# A nanobody against a DUF3168 domain-containing protein

The surface that this nanobody covered on its target, a DUF3168 domain-containing protein from Alphaproteobacteria, centred on the N-terminal helix. That helix began with a run of glutamates and continued with leucines and small residues. The loops and short strand that followed it bordered the site, along with the end of a later helix and its adjoining loop.

The target sequence: MEEELLALLSGAVAWRVSWGALGEDDSLPRAAIYRQGGERDHTMRGPAGMTSRVQIDCYGKTFAEAIGASRALRQALEGYRGGVILGAFLKSVRDDLPEDVGPLRRVSMIFSVVHRD

The starting nanobody: QVQLVESGGGLVQAGGSLRLSCAASGRTSRISVMGWFRRAPGKEREFVATILTFGDYIFYTDSVKGRFTISRDHAKNTVSLQMNSLRPEDTAVYYCAALEPVRRGGGFYIEYYWGQGTRVTVSA

Computed backbone of the complex, before any changes:
Amino acid sequence: MEEELLALLSGAVAWRVSWGALGEDDSLPRAAIYRQGGERDHTMRGPAGMTSRVQIDCYGKTFAEAIGASRALRQALEGYRGGVILGAFLKSVRDDLPEDVGPLRRVSMIFSVVHRD
Amino acid sequence: QVQLVESGGGLVQAGGSLRLSCAASGRTSRISVMGWFRRAPGKEREFVATILTFGDYIFYTDSVKGRFTISRDHAKNTVSLQMNSLRPEDTAVYYCAALEPVRRGGGFYIEYYWGQGTRVTVSA
């Protein structure tokens, strides 16, 4: 799931998407993907599957830039069905100031991603 | 370790068409995305069209939808961009790109490979 998600999102935009945040790249906009947790499907609905809670943080110098980044990634992810990813569903959007990152603007999205192991 | 060679750029009048081609060579088996980006004079590079190598899923930027068509030849590791109804705003250097997921330091990252770029000029 992780490689497919990273490739999908990275292929849909002209700017950096990474798995996790790294401090060496200060380019903007940028996005970081985090897996918050996951739940194995314990019901018999076909092949064994998992629902992962995935956070996507989009950073910009302005809210307009961060919002634009978040919309581009949302469009790519919500429309995608392929590989091991069966579906992705936006659960929340939050506009945050990163506590330790200075004047950057952040838009955080939480998705439920239904996928195979 | 992946080399990308673009061709097909040039000068064309508004309303005209061009077809860009990009051939990938080297260690291509792990490439998960191929596509086209462009950079207009004085502007940042923007996404144009990409195709995922697993399942041939395709993305277009909004400004080119309905006018540009990306396609891939699996046997030749070649991606093409058919550009129709060209506008002066499409004037840019067009770069072929290939994206490879890699494991580095315990994380997952994208390694980007770029061609040299091919210039497209659309005159009014």

All structures and binding outcomes here were computed, and none came from an assay. Residues were numbered sequentially along each chain, without an antibody numbering scheme. Each trial applied one or two swaps to the current lead, the best design up to that point, and was judged against it.

## The N-terminal helix and its flanks

In trial 1, the binder was altered by V33L/Y109V, and its predicted grip on the target loosened. V33 in CDR1 had rested against target A7 and G11, while Y109 in CDR3 had touched target L22. The variant could not be placed reliably. Leucine may have crowded the helix, or valine may have fallen short of L22, but the effects were not separated.

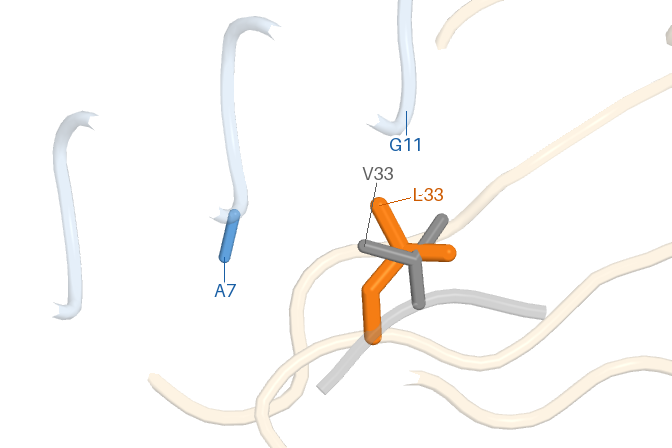
Binder swap V33L beside target A7 and G11, with the old side chain in gray, the new one in orange and target residues in blue. Only one of the repeated predictions is pictured each time, with dashes for its possible hydrogen bonds; the text counts only contacts that most of the models share.

The F108N swap in trial 2 hurt predicted binding badly. In CDR3, F108 had lain against target E2, E3 and W19, and with asparagine no dependable pose emerged. A tryptophan ring and the carbon stems of glutamates offer nonpolar surface, which a small polar amide probably covered poorly.

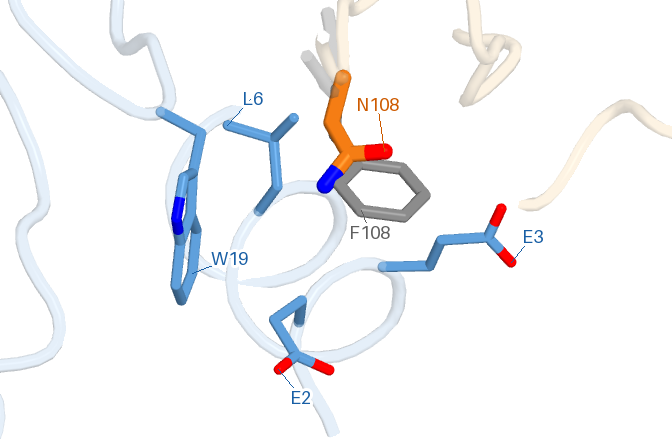
Binder swap F108N, overlaid on the earlier design's pose, with target E2, E3, L6 and W19.

Trial 3 made two changes in CDR3, L99K/F108Y, and the computed outcome was a decline. L99 had contacted target S10, and F108 the patch around target W19, but the new contacts were uncertain. Both swaps added polarity, a charge in one case and a hydroxyl in the other. Either group could have been costly to remove from water.

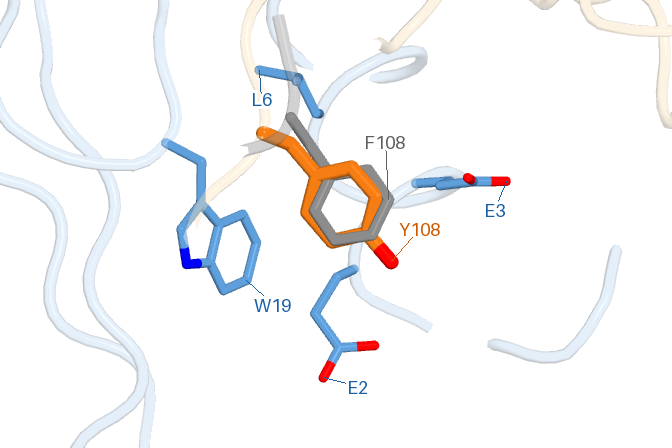
Binder swap F108Y beside target E2, E3, L6 and W19.

The T50Y variant of trial 4 was predicted to bind far worse and was dropped. T50 in CDR2 had sat against target G11 and hydrogen-bonded to its backbone. Because glycine has no side chain, it lets a partner approach closely. Tyrosine was probably too large for that approach, although no trustworthy pose was available to confirm it.

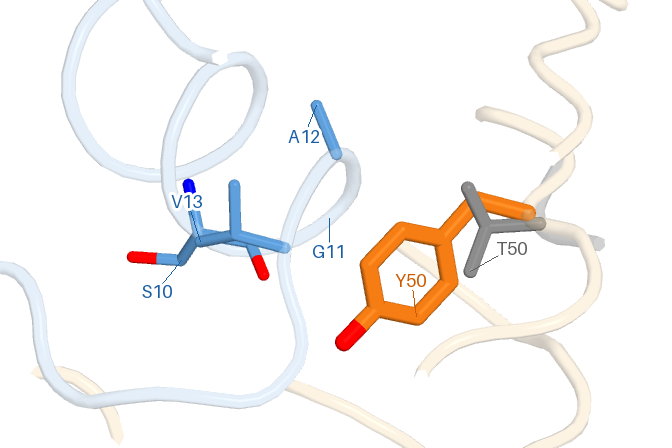
Binder swap T50Y, overlaid on the earlier design's pose, with target S10, G11, A12 and V13.

## The loop around target Y80

In trial 5, Y57I was predicted to leave binding about unchanged. Y57 in CDR2 had leaned on target Y80 and hydrogen-bonded to the backbone of target G79. Isoleucine kept only the Y80 contact. Elsewhere, binder L52 lost touch with Y80, while binder F108 gained a backbone-to-backbone hydrogen bond with target W19. The bond to G79 therefore seemed dispensable, or its loss was offset. The swap was not kept.

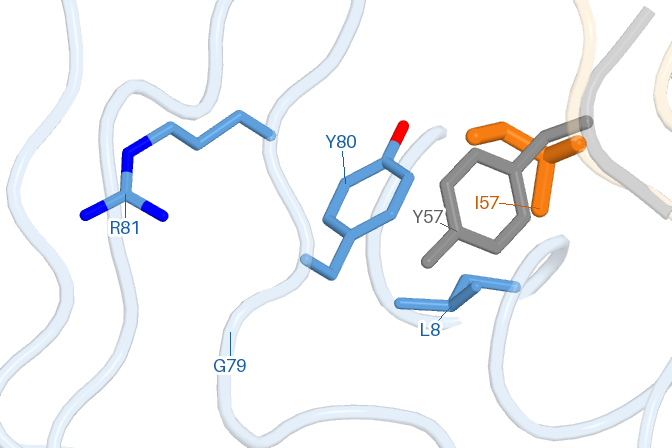
Binder swap Y57I beside target L8, G79, Y80 and R81.

## The helix from target A7 to G11

Trial 6 altered the binder by S32M/L99N, which loosened its modelled hold. S32 in CDR1 had only grazed target A7, and L99 had lain against target S10. The variant had no reliable placement. Methionine may have added bulk where there was little room, or asparagine may have given up useful nonpolar contact.

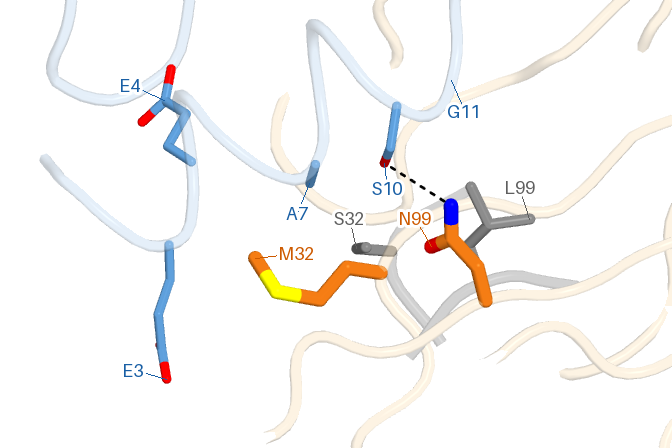
Binder swaps S32M/L99N near target E3, E4, A7, S10 and G11.

The T50I/L99D pair in trial 7 did great harm to predicted binding. Isoleucine removed the hydroxyl from the residue that had hydrogen-bonded to target G11, and aspartate put a charge where leucine had met target S10. No credible pose resulted. Every polar replacement of L99 had accompanied a decline, but always alongside another swap, so its own share remained unknown.

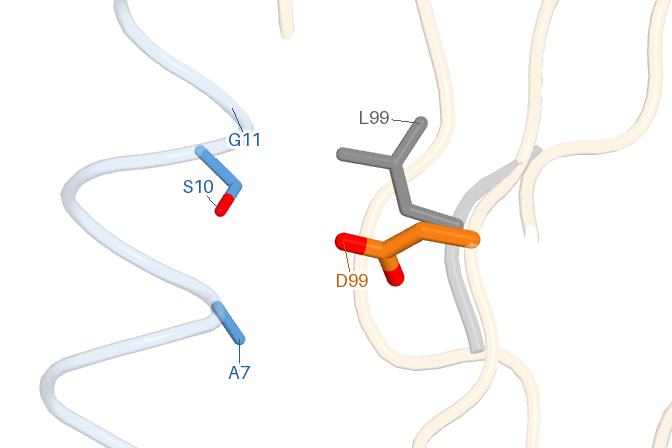
Binder swap L99D, overlaid on the earlier design's pose, with target A7, S10 and G11.

The V33T variant of trial 8 was computed to bind worse and was set aside. Threonine has nearly the shape of valine, with a hydroxyl in place of one methyl group. Although the new contacts were unresolved, the comparison suggested that target A7 and G11 preferred a nonpolar neighbour.

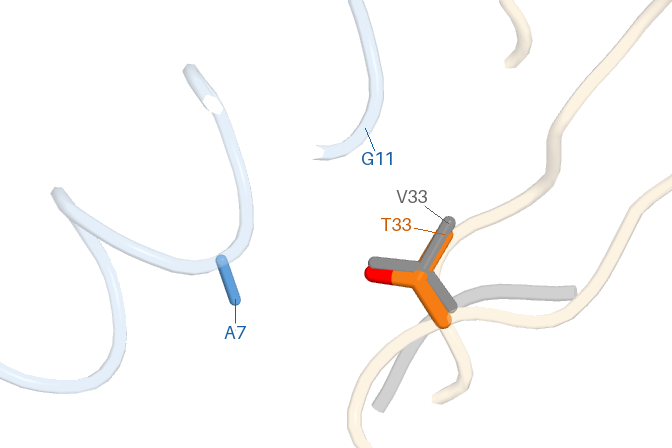
Binder swap V33T beside target A7 and G11.

In trial 9, L52S was predicted to weaken binding. L52 in CDR2 had bridged target L8 and Y80, touching both the helix and the nearby loop. The serine variant could not be positioned with confidence, but its side chain was probably too short and polar to do the same. The starting design remained the current lead.

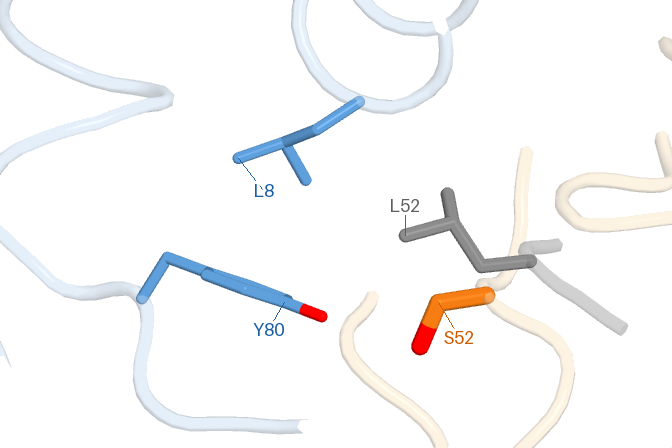
Binder swap L52S beside target L8 and Y80.

## The acidic end of the helix and its neighbours

Trial 10 made a single change, F108L, and the outcome was a large improvement in predicted binding. Leucine kept the contacts with target E2, E3 and W19 and added target L6. Binder R103 also settled against E3. A branched, flexible hydrocarbon apparently fitted this patch better than a flat ring, while retaining the nonpolar character that asparagine had lacked. This variant became the current lead.

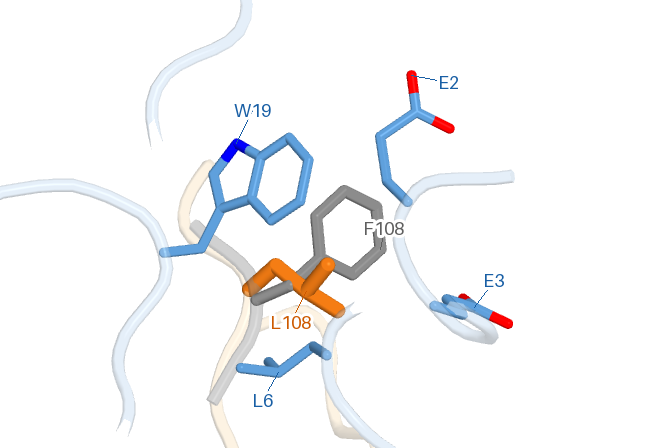
Binder swap F108L beside target E2, E3, L6 and W19.

In trial 11, the binder was altered by F54Y/R103Y, and its predicted grip tightened. In CDR3, R103 had formed a salt bridge with target E3, whereas tyrosine lay against that glutamate and hydrogen-bonded to it. In CDR2, F54 had touched target E4 and A7, but Y54 kept only E4.

Elsewhere, binder L108 gained a backbone-to-backbone hydrogen bond with target W19, binder Y109 reached target S18, and binder V33 lost target G11. Better seating of CDR3 was a plausible explanation, although neither swap was tested alone. Both passed into the current lead.

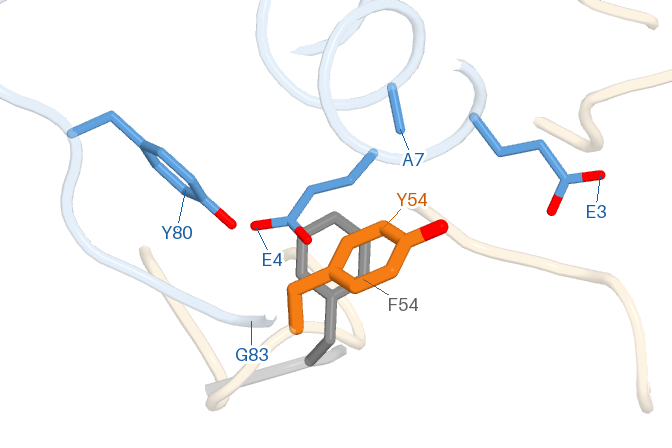
Binder swap F54Y near target E3, E4, A7, Y80 and G83.

The L52F/L108V pair in trial 12 hurt computed binding severely. F52 kept target L8 and Y80 and added E4 and A7. V108 touched the same residues as leucine had, but lost the backbone hydrogen bond to target W19. Binder I110 gained target A7, while framework residue F47 lost target A12 and V13, and binder Y103 lost its hydrogen bond to target E3.

The larger ring, the shorter valine or both may have shifted the binder, so that local gains cost contacts farther away. Neither swap was kept.

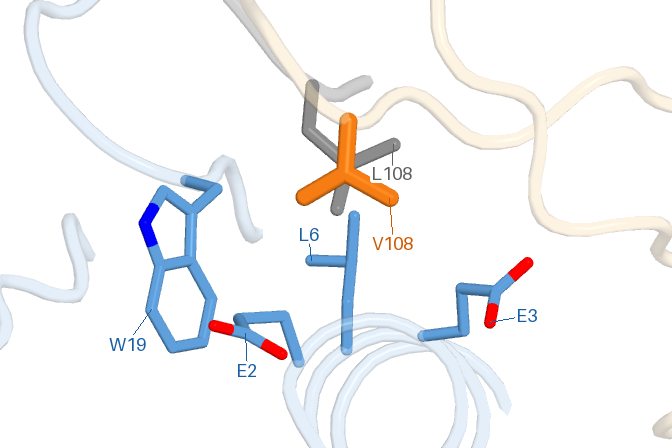
Binder swap L108V beside target E2, E3, L6 and W19.

## Where CDR2 met target Y80

Trial 13 introduced Y54F/G55N into CDR2, and the predicted outcome was an improvement. Restoring phenylalanine recovered the contact with target A7 alongside E4. G55 had made no consistent contact, whereas asparagine hydrogen-bonded to target Y80. Either the restored packing or the new polar interaction could have been responsible, as could both. The pair was carried forward into the current lead.

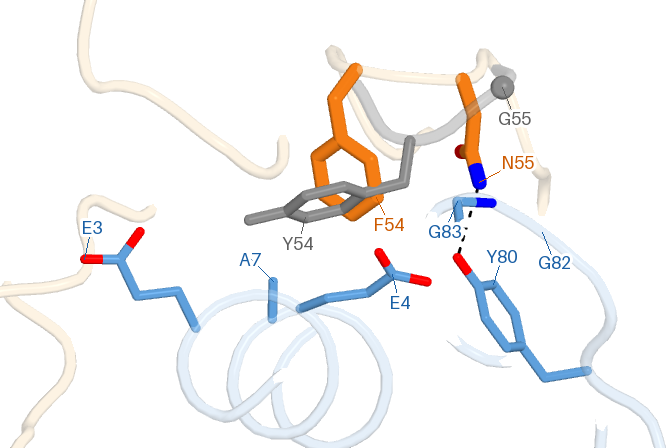
Binder swaps Y54F/G55N near target E3, E4, A7, Y80, G82 and G83.

The Y57F variant of trial 14 showed no clear gain or loss in predicted binding and was not adopted. Without the hydroxyl, the hydrogen bond to target G79 disappeared, but the ring stayed on target Y80 and also touched R81. As with isoleucine earlier, nonpolar contact seemed sufficient at this position.

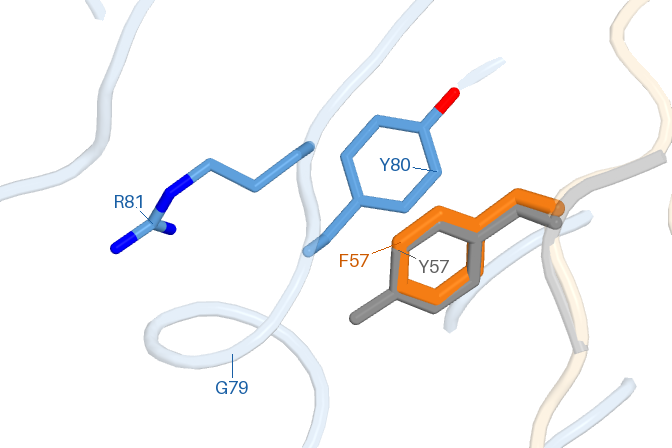
Binder swap Y57F beside target G79, Y80 and R81.

In trial 15, Y57K was predicted to weaken binding. Lysine still touched target Y80 but made no bond to G79. Binder V33 regained target G11, and binder Y109 lost target L22. Since isoleucine and phenylalanine had given up the same bond without evident cost, the likelier problem was lysine's charge near target R81, or its poorer nonpolar surface. The current lead was retained.

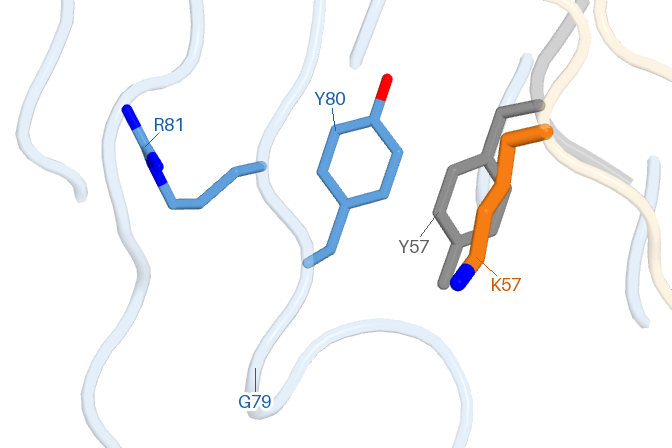
Binder swap Y57K beside target G79, Y80 and R81.

## The whole interface

The best design overall came from trial 13. It differed from the start by G55N/R103Y/F108L, position 54 having returned to phenylalanine. It was predicted to bind far better than the start, with a confidently modelled interface.

Its sequence: QVQLVESGGGLVQAGGSLRLSCAASGRTSRISVMGWFRRAPGKEREFVATILTFNDYIFYTDSVKGRFTISRDHAKNTVSLQMNSLRPEDTAVYYCAALEPVYRGGGLYIEYYWGQGTRVTVSA

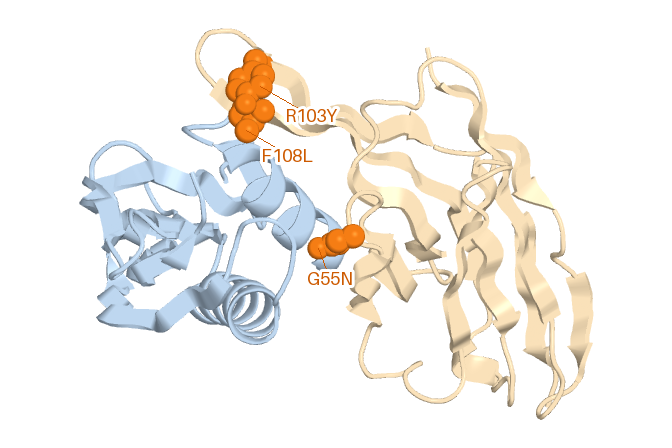
The whole final complex, with the target in pale blue, the binder in pale orange and side chains that differ from the start as orange spheres.

The predictions favored a largely nonpolar binder surface fitted closely to the target helix, supported by well-placed hydrogen bonds. The clearest preference was for leucine at binder position 108, against target E2, E3, L6 and W19. Single swaps also supported a small nonpolar valine at 33, a compact threonine at 50 facing the backbone of target G11, and leucine at 52 between target L8 and Y80. Position 57 accepted tyrosine, phenylalanine or isoleucine.

Binder Y103 and N55 supplied hydrogen bonds to target E3 and Y80, respectively, while F54 and L99 added nonpolar contact along the helix, though the evidence for these came from paired swaps. Binder Y109 met target S18, A21 and L22, and the unvaried F37, F47, F59 and I110 completed the interface.

The predictions disfavored small polar side chains at binder positions 33, 52 and 108, a bulky ring at 50 and lysine at 57. They also argued against combining L52F with L108V and, less certainly, against polar or charged residues at 99.